The target is a DUF2771 domain-containing protein from an Actinomycetota bacterium.

Target sequence: MKKMAGVVLAVAATAALASCEKPPPGVTVFTGTTSERLAPTCFSWDGQIDPQQCLNDAAQKAASGQTARLSVVPENVVGISVDPAIAEQGWYPSIAGQRLSQEEITETYFRFSFPRVPANPQGYPLAIISEGEQKGVWAVRMDVQGG

Starting binder sequence: SEIEETLADILIIIFLYKGMADKQGDEKRIKFAEKIFKKLNKALKEKDPKKKLKMLKKILKELRKEYEKFLAEQ

Structure prediction before any mutation:
Amino acid sequence: MKKMAGVVLAVAATAALASCEKPPPGVTVFTGTTSERLAPTCFSWDGQIDPQQCLNDAAQKAASGQTARLSVVPENVVGISVDPAIAEQGWYPSIAGQRLSQEEITETYFRFSFPRVPANPQGYPLAIISEGEQKGVWAVRMDVQGG
Amino acid sequence: SEIEETLADILIIIFLYKGMADKQGDEKRIKFAEKIFKKLNKALKEKDPKKKLKMLKKILKELRKEYEKFLAEQ
């Protein structure tokens, strides 16, 4: 019980924050041993956002260094894990506006191989988009190591 | 699924390839990208998942070979 009491306390604190001001669901992106938990660029429980405007905003923020960053080694796998609420709505990944899946993903996990790319000091934005009844965009700037 | 992962690999590379070709006005490579898009559209209409995957893997192999050539010129 003592070990469980410590875990319960940490979970209760997280749940209390969610209960008070229902935080939006999150996305975790990872490659190798690095990861980033993303807050949304835009999110609406009622779908009252324009996902395309939000995507443009996220891309601009990524280019100017105003988003989280993920350091990517070329030819390595990049993984995407989404909270269950996002999977329930369906989502898709996009790199610089190019959607990476034909159908929306309803699983909590997806991965892709990141190829060698031309040098770009502004990096490569990865976005996760959900366009169900709830709408949201989560973005990270991928900075490529080496070349 | 393997179909979805193969498709994602194609879409990432063709996006980068087309972007570089457009930026340089490389008409030969723009036409190559258009050819790949046509093959991709045909593969995505295939109803048999085993045949669809085979078509996608062939596209990816052709695209990777050309992409590596183009990238080496940069």
């Amino acid at each position: 019980m003592k070990k469980m009491a410590g875990v319960v306390l940490a979970v209760a604190a997280t749940a209390a924050l969610a209960s008070c001001e229902k935080p939006p669901p999150g996305v975790t992106v990872f490659t190798g041993t690095t990861s980033e938990r993303l807050a949304p660029t835009c999110f609406s429980w009622d779908g009252q956002i324009d996902p395309q405007q939000c995507l443009n905003d996220a891309a601009q923020k990524a280019a100017s260094g105003q988003t989280a960053r993920l350091s990517v080694v070329p030819e390595n796998v990049v993984g995407i894990s989404v909270d269950p609420a996002i999977a329930e709505q369906g989502w898709y990944p996009s790199i610089a506006g190019q959607r990476l899946s034909q159908e929306e993903i309803t699983e909590t996990y997806f991965r892709f191989s990141f190829p060698r790319v031309p040098a770009n000091p502004q990096g490569y934005p990865l976005a996760i988009i959900s366009e169900g009844e709830q709408k949201g965009v989560w973005a990270v700037r991928m900075d490529v190591q080496g070349g | 699924s393997e179909i979805e992962e193969t498709l994602a690999d194609i879409l990432i590379i063709i996006f980068l390839y087309k972007g570089m070709a457009d930026k340089q006005g490389d008409e030969k490579r723009i036409k190559f990208a258009e050819k790949i898009f046509k093959k991709l559209n045909k593969a995505l209409k295939e109803k048999d998942p085993k045949k669809k995957l085979k078509m996608l893997k062939k596209i990816l192999k052709e695209l990777r070979k050309e992409y590596e050539k183009f990238l080496a010129e940069q």

All structures and changes in binding described here are computed predictions, not measurements.

What does L71M, in the binder's third helix, do to the starting design?

Prediction: It greatly destabilizes the modelled complex. L71 rests against target loop residues R116 and P118. The methionine candidate cannot be placed reliably, so contacts offer no explanation. The starting design remains the baseline.

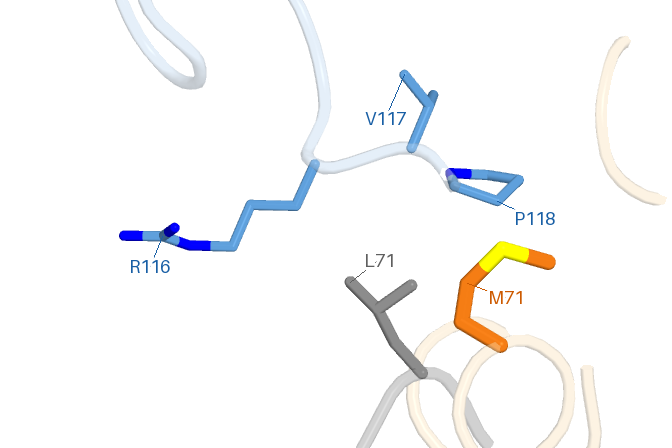
L71M near target R116, V117 and P118, with the old side chain gray, the new one orange and target residues blue. Throughout, dashed lines are the polar contacts of just the one model drawn; only those that persist from model to model count as bonds in the text.

How does E68A, in the same helix, fare?

Prediction: The modelled interaction gets weaker, and the change is dropped. Alanine cannot form E68's salt bridge with target R116, a plausible cause, although the candidate's pose is uncertain.

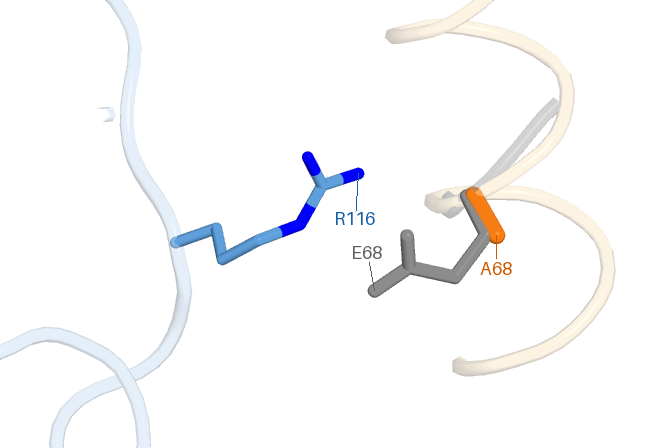
E68A near target R116, with the candidate laid onto the baseline's pose.

What happens with F15W and L16F in the first helix?

Prediction: Modelled binding is about the same, so the baseline stays. W15 adds target I95 and Y124 to the existing A96 and Q98 contacts, while F16 keeps V117 and trades Y124 for P118. Binder I13 and M20 lose their contacts with target prolines, perhaps offsetting the gains.

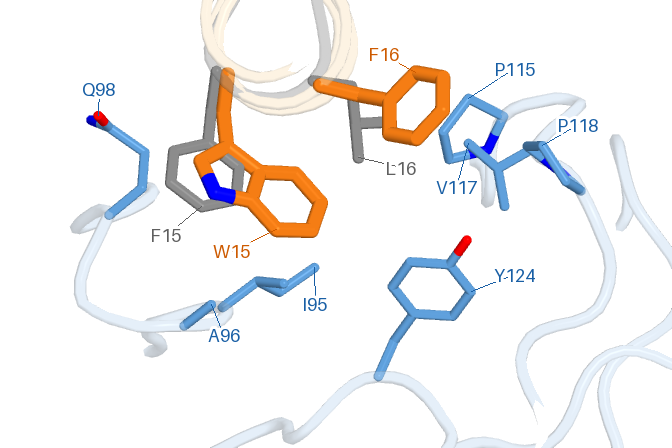
F15W and L16F near target I95, A96, Q98, V117, P118 and Y124.

What is the effect of L11E, also in the first helix?

Prediction: The candidate is expected to bind worse and is set aside. L11 lies against target L100, a nonpolar partner that probably suits a carboxylate poorly. No dependable pose emerges to confirm this.

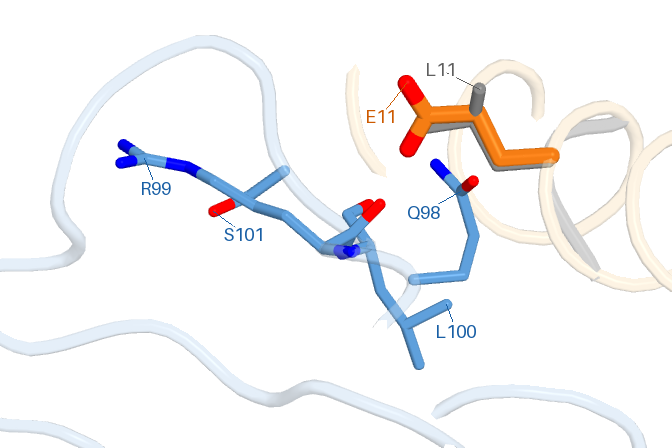
L11E near target Q98, R99 and L100, with the candidate laid onto the baseline's pose.

How does shortening a first-helix side chain with L7A compare?

Prediction: The calculation favors it, making it the new baseline. Alanine gives up leucine's contact with target Q102, while binder L16 gains one with target P115. The Q102 contact seems dispensable, and the helix may settle better without it.

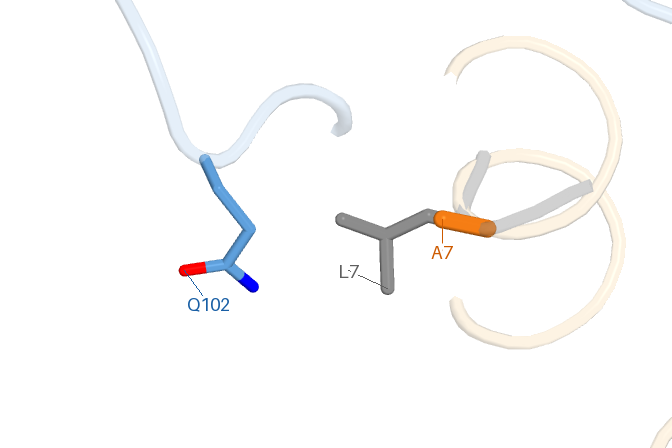
L7A near target Q102.

What follows from E5F, near the start of that helix?

Prediction: The modelled interaction gets much stronger, and F5 is carried forward. Glutamate forms a salt bridge with target R111, whereas phenylalanine lies along Y109, F110 and R111. Covering this partly aromatic strand with a ring appears to be worth more than the charge pair.

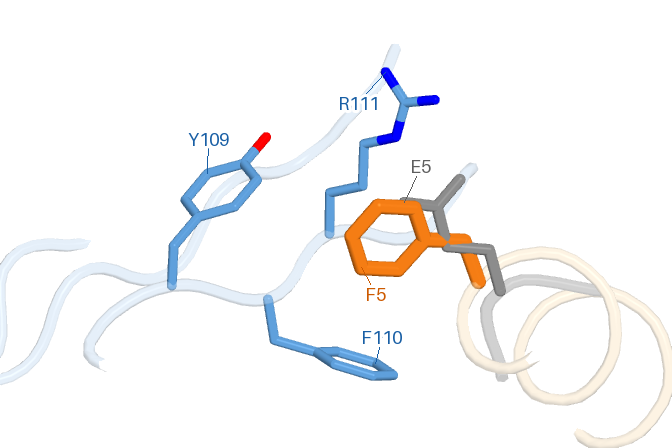
E5F near target Y109, F110 and R111.

How do E4R, A7L, L11I and I12L act together in the first helix?

Prediction: They stabilize the modelled complex, and all four enter the baseline. E4 sits near the like-charged target E107, and arginine turns that likely repulsion into a salt bridge. The restored L7 only grazes target Q102. I11 adds Q98 to its L100 contact, while L12 gives up L100 but keeps I95, F112, F114 and P115. No single change can be credited from this comparison.

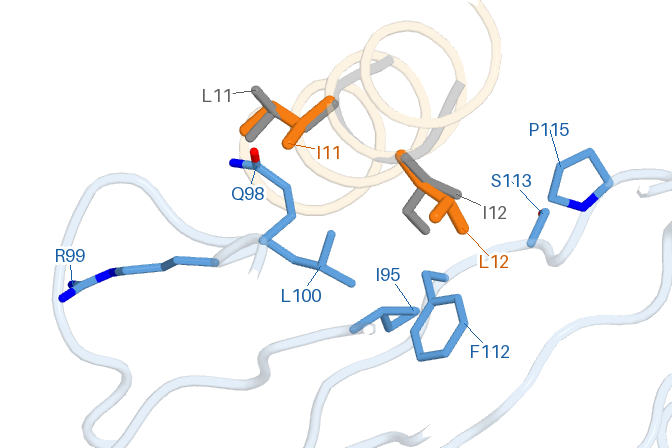
I12L and L11I near target I95, Q98, L100, F112 and P115.

What does A8Q do in the same helix?

Prediction: It is strongly disfavored by the calculation and is dropped. A8 sits against target F110, where a longer, polar side chain may not fit. Without a trustworthy pose, crowding remains an inference.

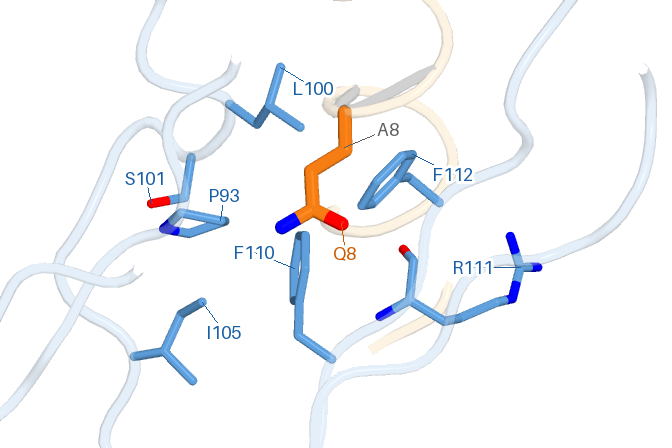
A8Q near target L100, F110 and F112, with the candidate laid onto the baseline's pose.

How does the first-helix pair F5L and F15W fare?

Prediction: Expected binding is much worse, so the baseline holds. Leucine removes the ring lying on target Y109, F110 and R111, and tryptophan enlarges the one beside A96 and Q98. The pose is unreliable. Since W15 was tolerated alongside F16, F5L is the likelier cause, though it is not isolated.

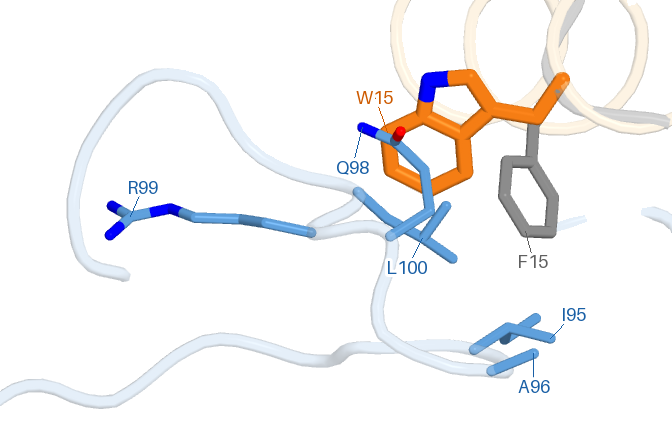
F15W near target I95, A96 and Q98, with the candidate laid onto the baseline's pose.

What about R4N with D9T, both in the first helix?

Prediction: The pair greatly destabilizes the modelled complex and is discarded. Two salt bridges disappear, R4's with target E107 and D9's with target R111, although T9 keeps the hydrogen bond to the S113 backbone. Binder F5 also slips off target Y109 and F110, so several losses may contribute.

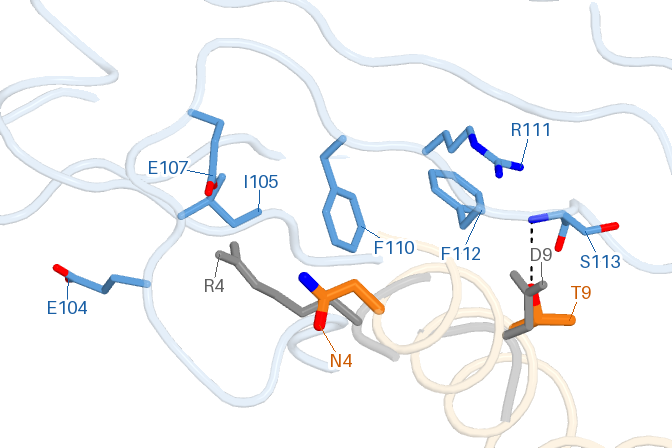
D9T and R4N near target E107, F110, R111 and S113.

What happens when R4D and I11R in the first helix join R64Q and Y67F in the third?

Prediction: The modelled interaction becomes far weaker, and none is kept. D4 meets target F110 instead of pairing with E107. R11 gains a hydrogen bond to the target's R99 backbone, and Q64 loses a faint S113 contact. F67 touches V117 but lacks the hydroxyl that bonds to the R116 backbone. Binder E68's salt bridge with R116 also goes, leaving the blame unresolved.

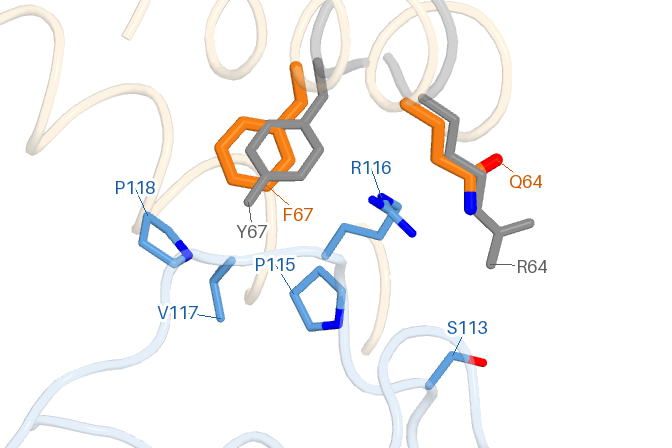
Y67F and R64Q near target S113, R116 and V117.

How do F5W, A8V, L44M and E68D, spread over all three helices, compare?

Prediction: This candidate is predicted to bind much worse and is dropped. W5 misses target Y109, V8 adds F112 to F110, M44 loses a marginal Q102 contact, and the shorter D68 no longer bridges to R116. The binder shifts, pulling its I11 off target Q98 and L100. Extra bulk at 5 and 8 may be displacing the first helix.

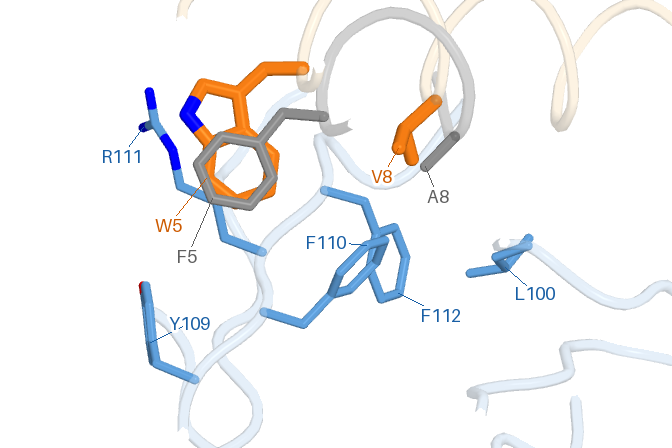
F5W and A8V near target Y109, F110, R111 and F112.

What comes of R4Q and I11S in the first helix plus Y67K and L71F in the third?

Prediction: The calculation strongly disfavors the set, leaving the baseline in place. Q4 loses the pairing with target E107, and the small S11 scarcely reaches Q98 and L100. K67 swaps the R116 backbone bond for a salt bridge with E75, while F71 trades R116 for V117. Binder E68 also loses its R116 bridge. The new charge pair apparently cannot cover these losses.

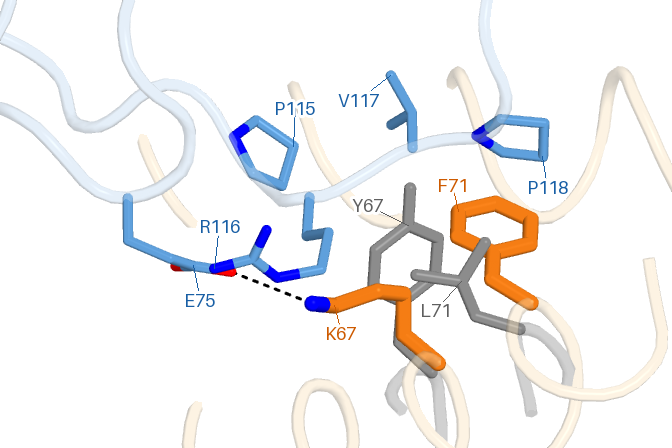
Y67K and L71F near target E75, R116, V117 and P118.

How do I11L, I13V, L44F and Y67R fare across the three helices?

Prediction: The complex is predicted to be far less stable, and the baseline stays. L11 loses target Q98, and the shorter V13 only brushes P115, although F44 makes fuller contact with Q102. R67, like lysine, pairs with E75 at the expense of the R116 backbone bond. R4 is retained, so the damage probably comes from some mix of these losses.

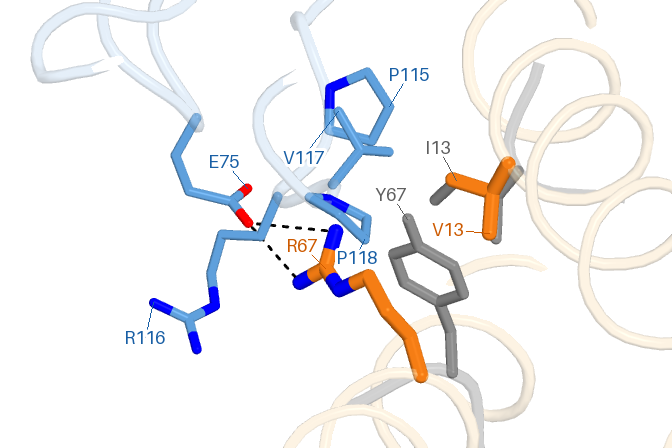
Y67R and I13V near target E75, P115 and R116.

What does F37E in the second helix do together with L71M in the third?

Prediction: The modelled interaction strengthens, giving a new baseline. M71 adds target V117 to leucine's R116 and P118 contacts, while neither side chain at 37 steadily touches the target. L71M alone did badly in the starting design, so its effect seems to depend on F37E or the intervening changes. The contacts do not say which.

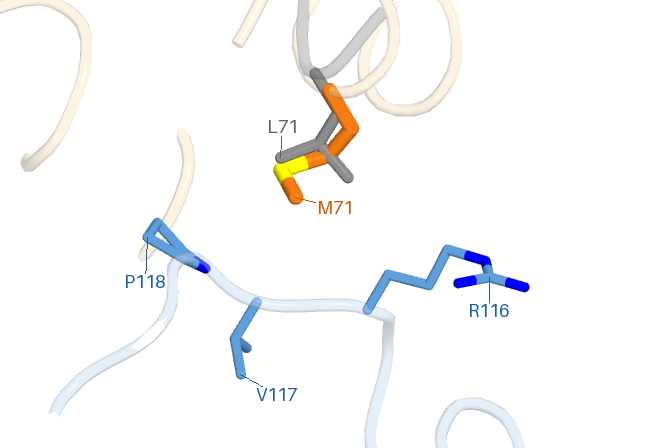
L71M near target R116, V117 and P118.

What is the effect of M20L, further along the first helix?

Prediction: Expected binding is essentially unchanged, and M20 stays. Leucine barely reaches target P118, which methionine contacts, and binder M71 loses target R116 and V117. These contacts seem to have some slack.

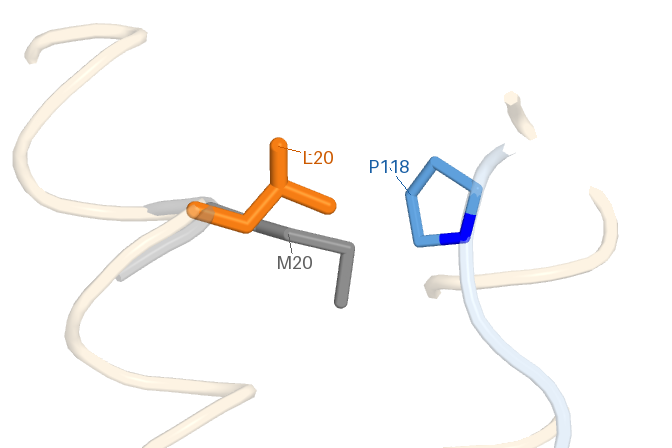
M20L near target P118.

Does adding a hydroxyl with F5Y matter?

Prediction: The calculation has no clear preference, so F5 stays. Tyrosine loses target Y109 but still covers F110 and R111, suggesting that a six-membered ring against those two is enough.

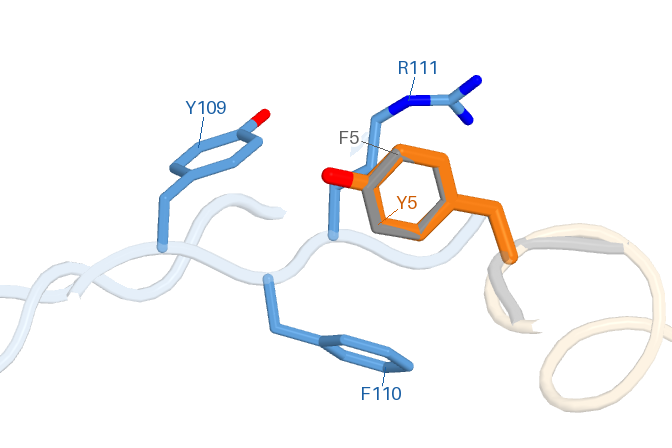
F5Y near target Y109, F110 and R111.

How does R4Y fare on its own?

Prediction: It greatly weakens the modelled interaction and is dropped. Tyrosine replaces the salt bridge to target E107 with glancing contacts on E103 and F110. This single change is the clearest evidence that position 4 benefits from a positive charge.

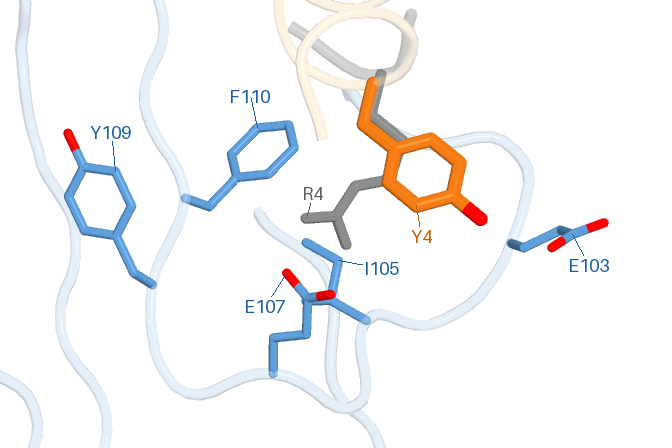
R4Y near target E103, E107 and F110.

What happens with R4I in the first helix and Y67Q in the third?

Prediction: The candidate is expected to bind far worse, and the baseline stands. I4 has no lasting target contact, and Q67 leaves target P115 and R116 to hydrogen-bond with Q98. The binder shifts, and its F5, I11 and I13 each lose a contact. Removing anchors on two helices probably lets it slide.

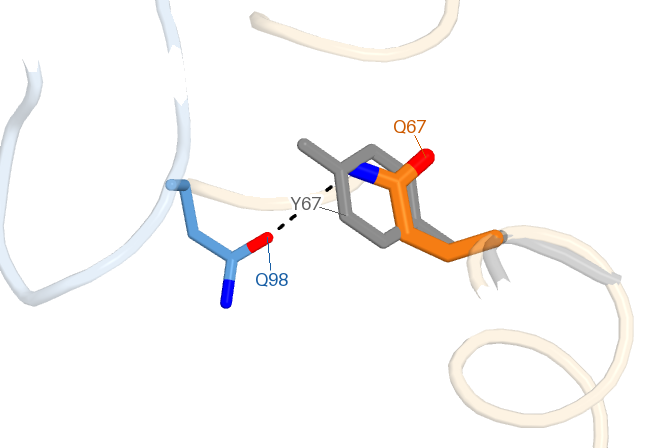
Y67Q near target Q98, with the baseline binder laid onto the candidate's pose.

The best design overall carries E4R, E5F, L11I, I12L, F37E and L71M. It is predicted to bind much better than the starting design, with a confidently modelled interface.

Final binder sequence: SEIRFTLADIILIIFLYKGMADKQGDEKRIKFAEKIEKKLNKALKEKDPKKKLKMLKKILKELRKEYEKFMAEQ

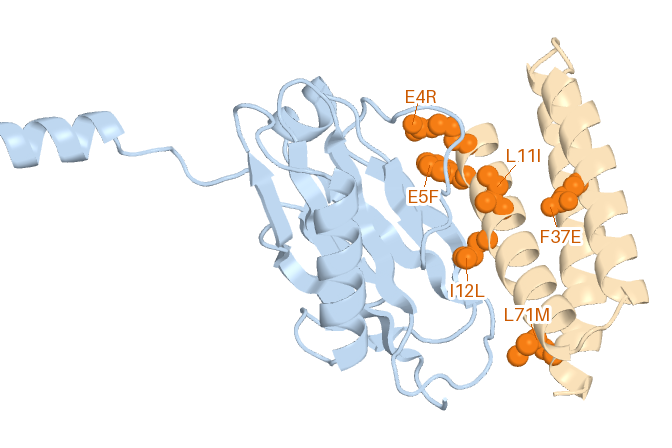
The final complex, with the target pale blue, the binder pale orange and side chains that differ from the start as orange spheres.

The predictions favor a binder whose first helix carries most of the interface. It needs arginine at 4 facing target E107, phenylalanine or tyrosine at 5 over target F110 and R111, and a small alanine at 8 against target F110. Binder D9 bonds to the target's S113 backbone. Nonpolar side chains at binder positions 11, 12, 13, 15 and 16 cover the target's I95, A96, L100, F112, P115 and V117.

In the third helix, the calculations favor Y67 bonded to the target's R116 backbone, though it was only replaced alongside other changes. M71 suits the R116 to P118 loop in the final design, but not in the starting one. E68 fares better than alanine in the starting design, although its salt bridge is absent from the final model.

The predictions argue against removing the positive charge at 4, enlarging 8, putting polar or charged residues at 11, and trading Y67's backbone bond for a salt bridge with target E75.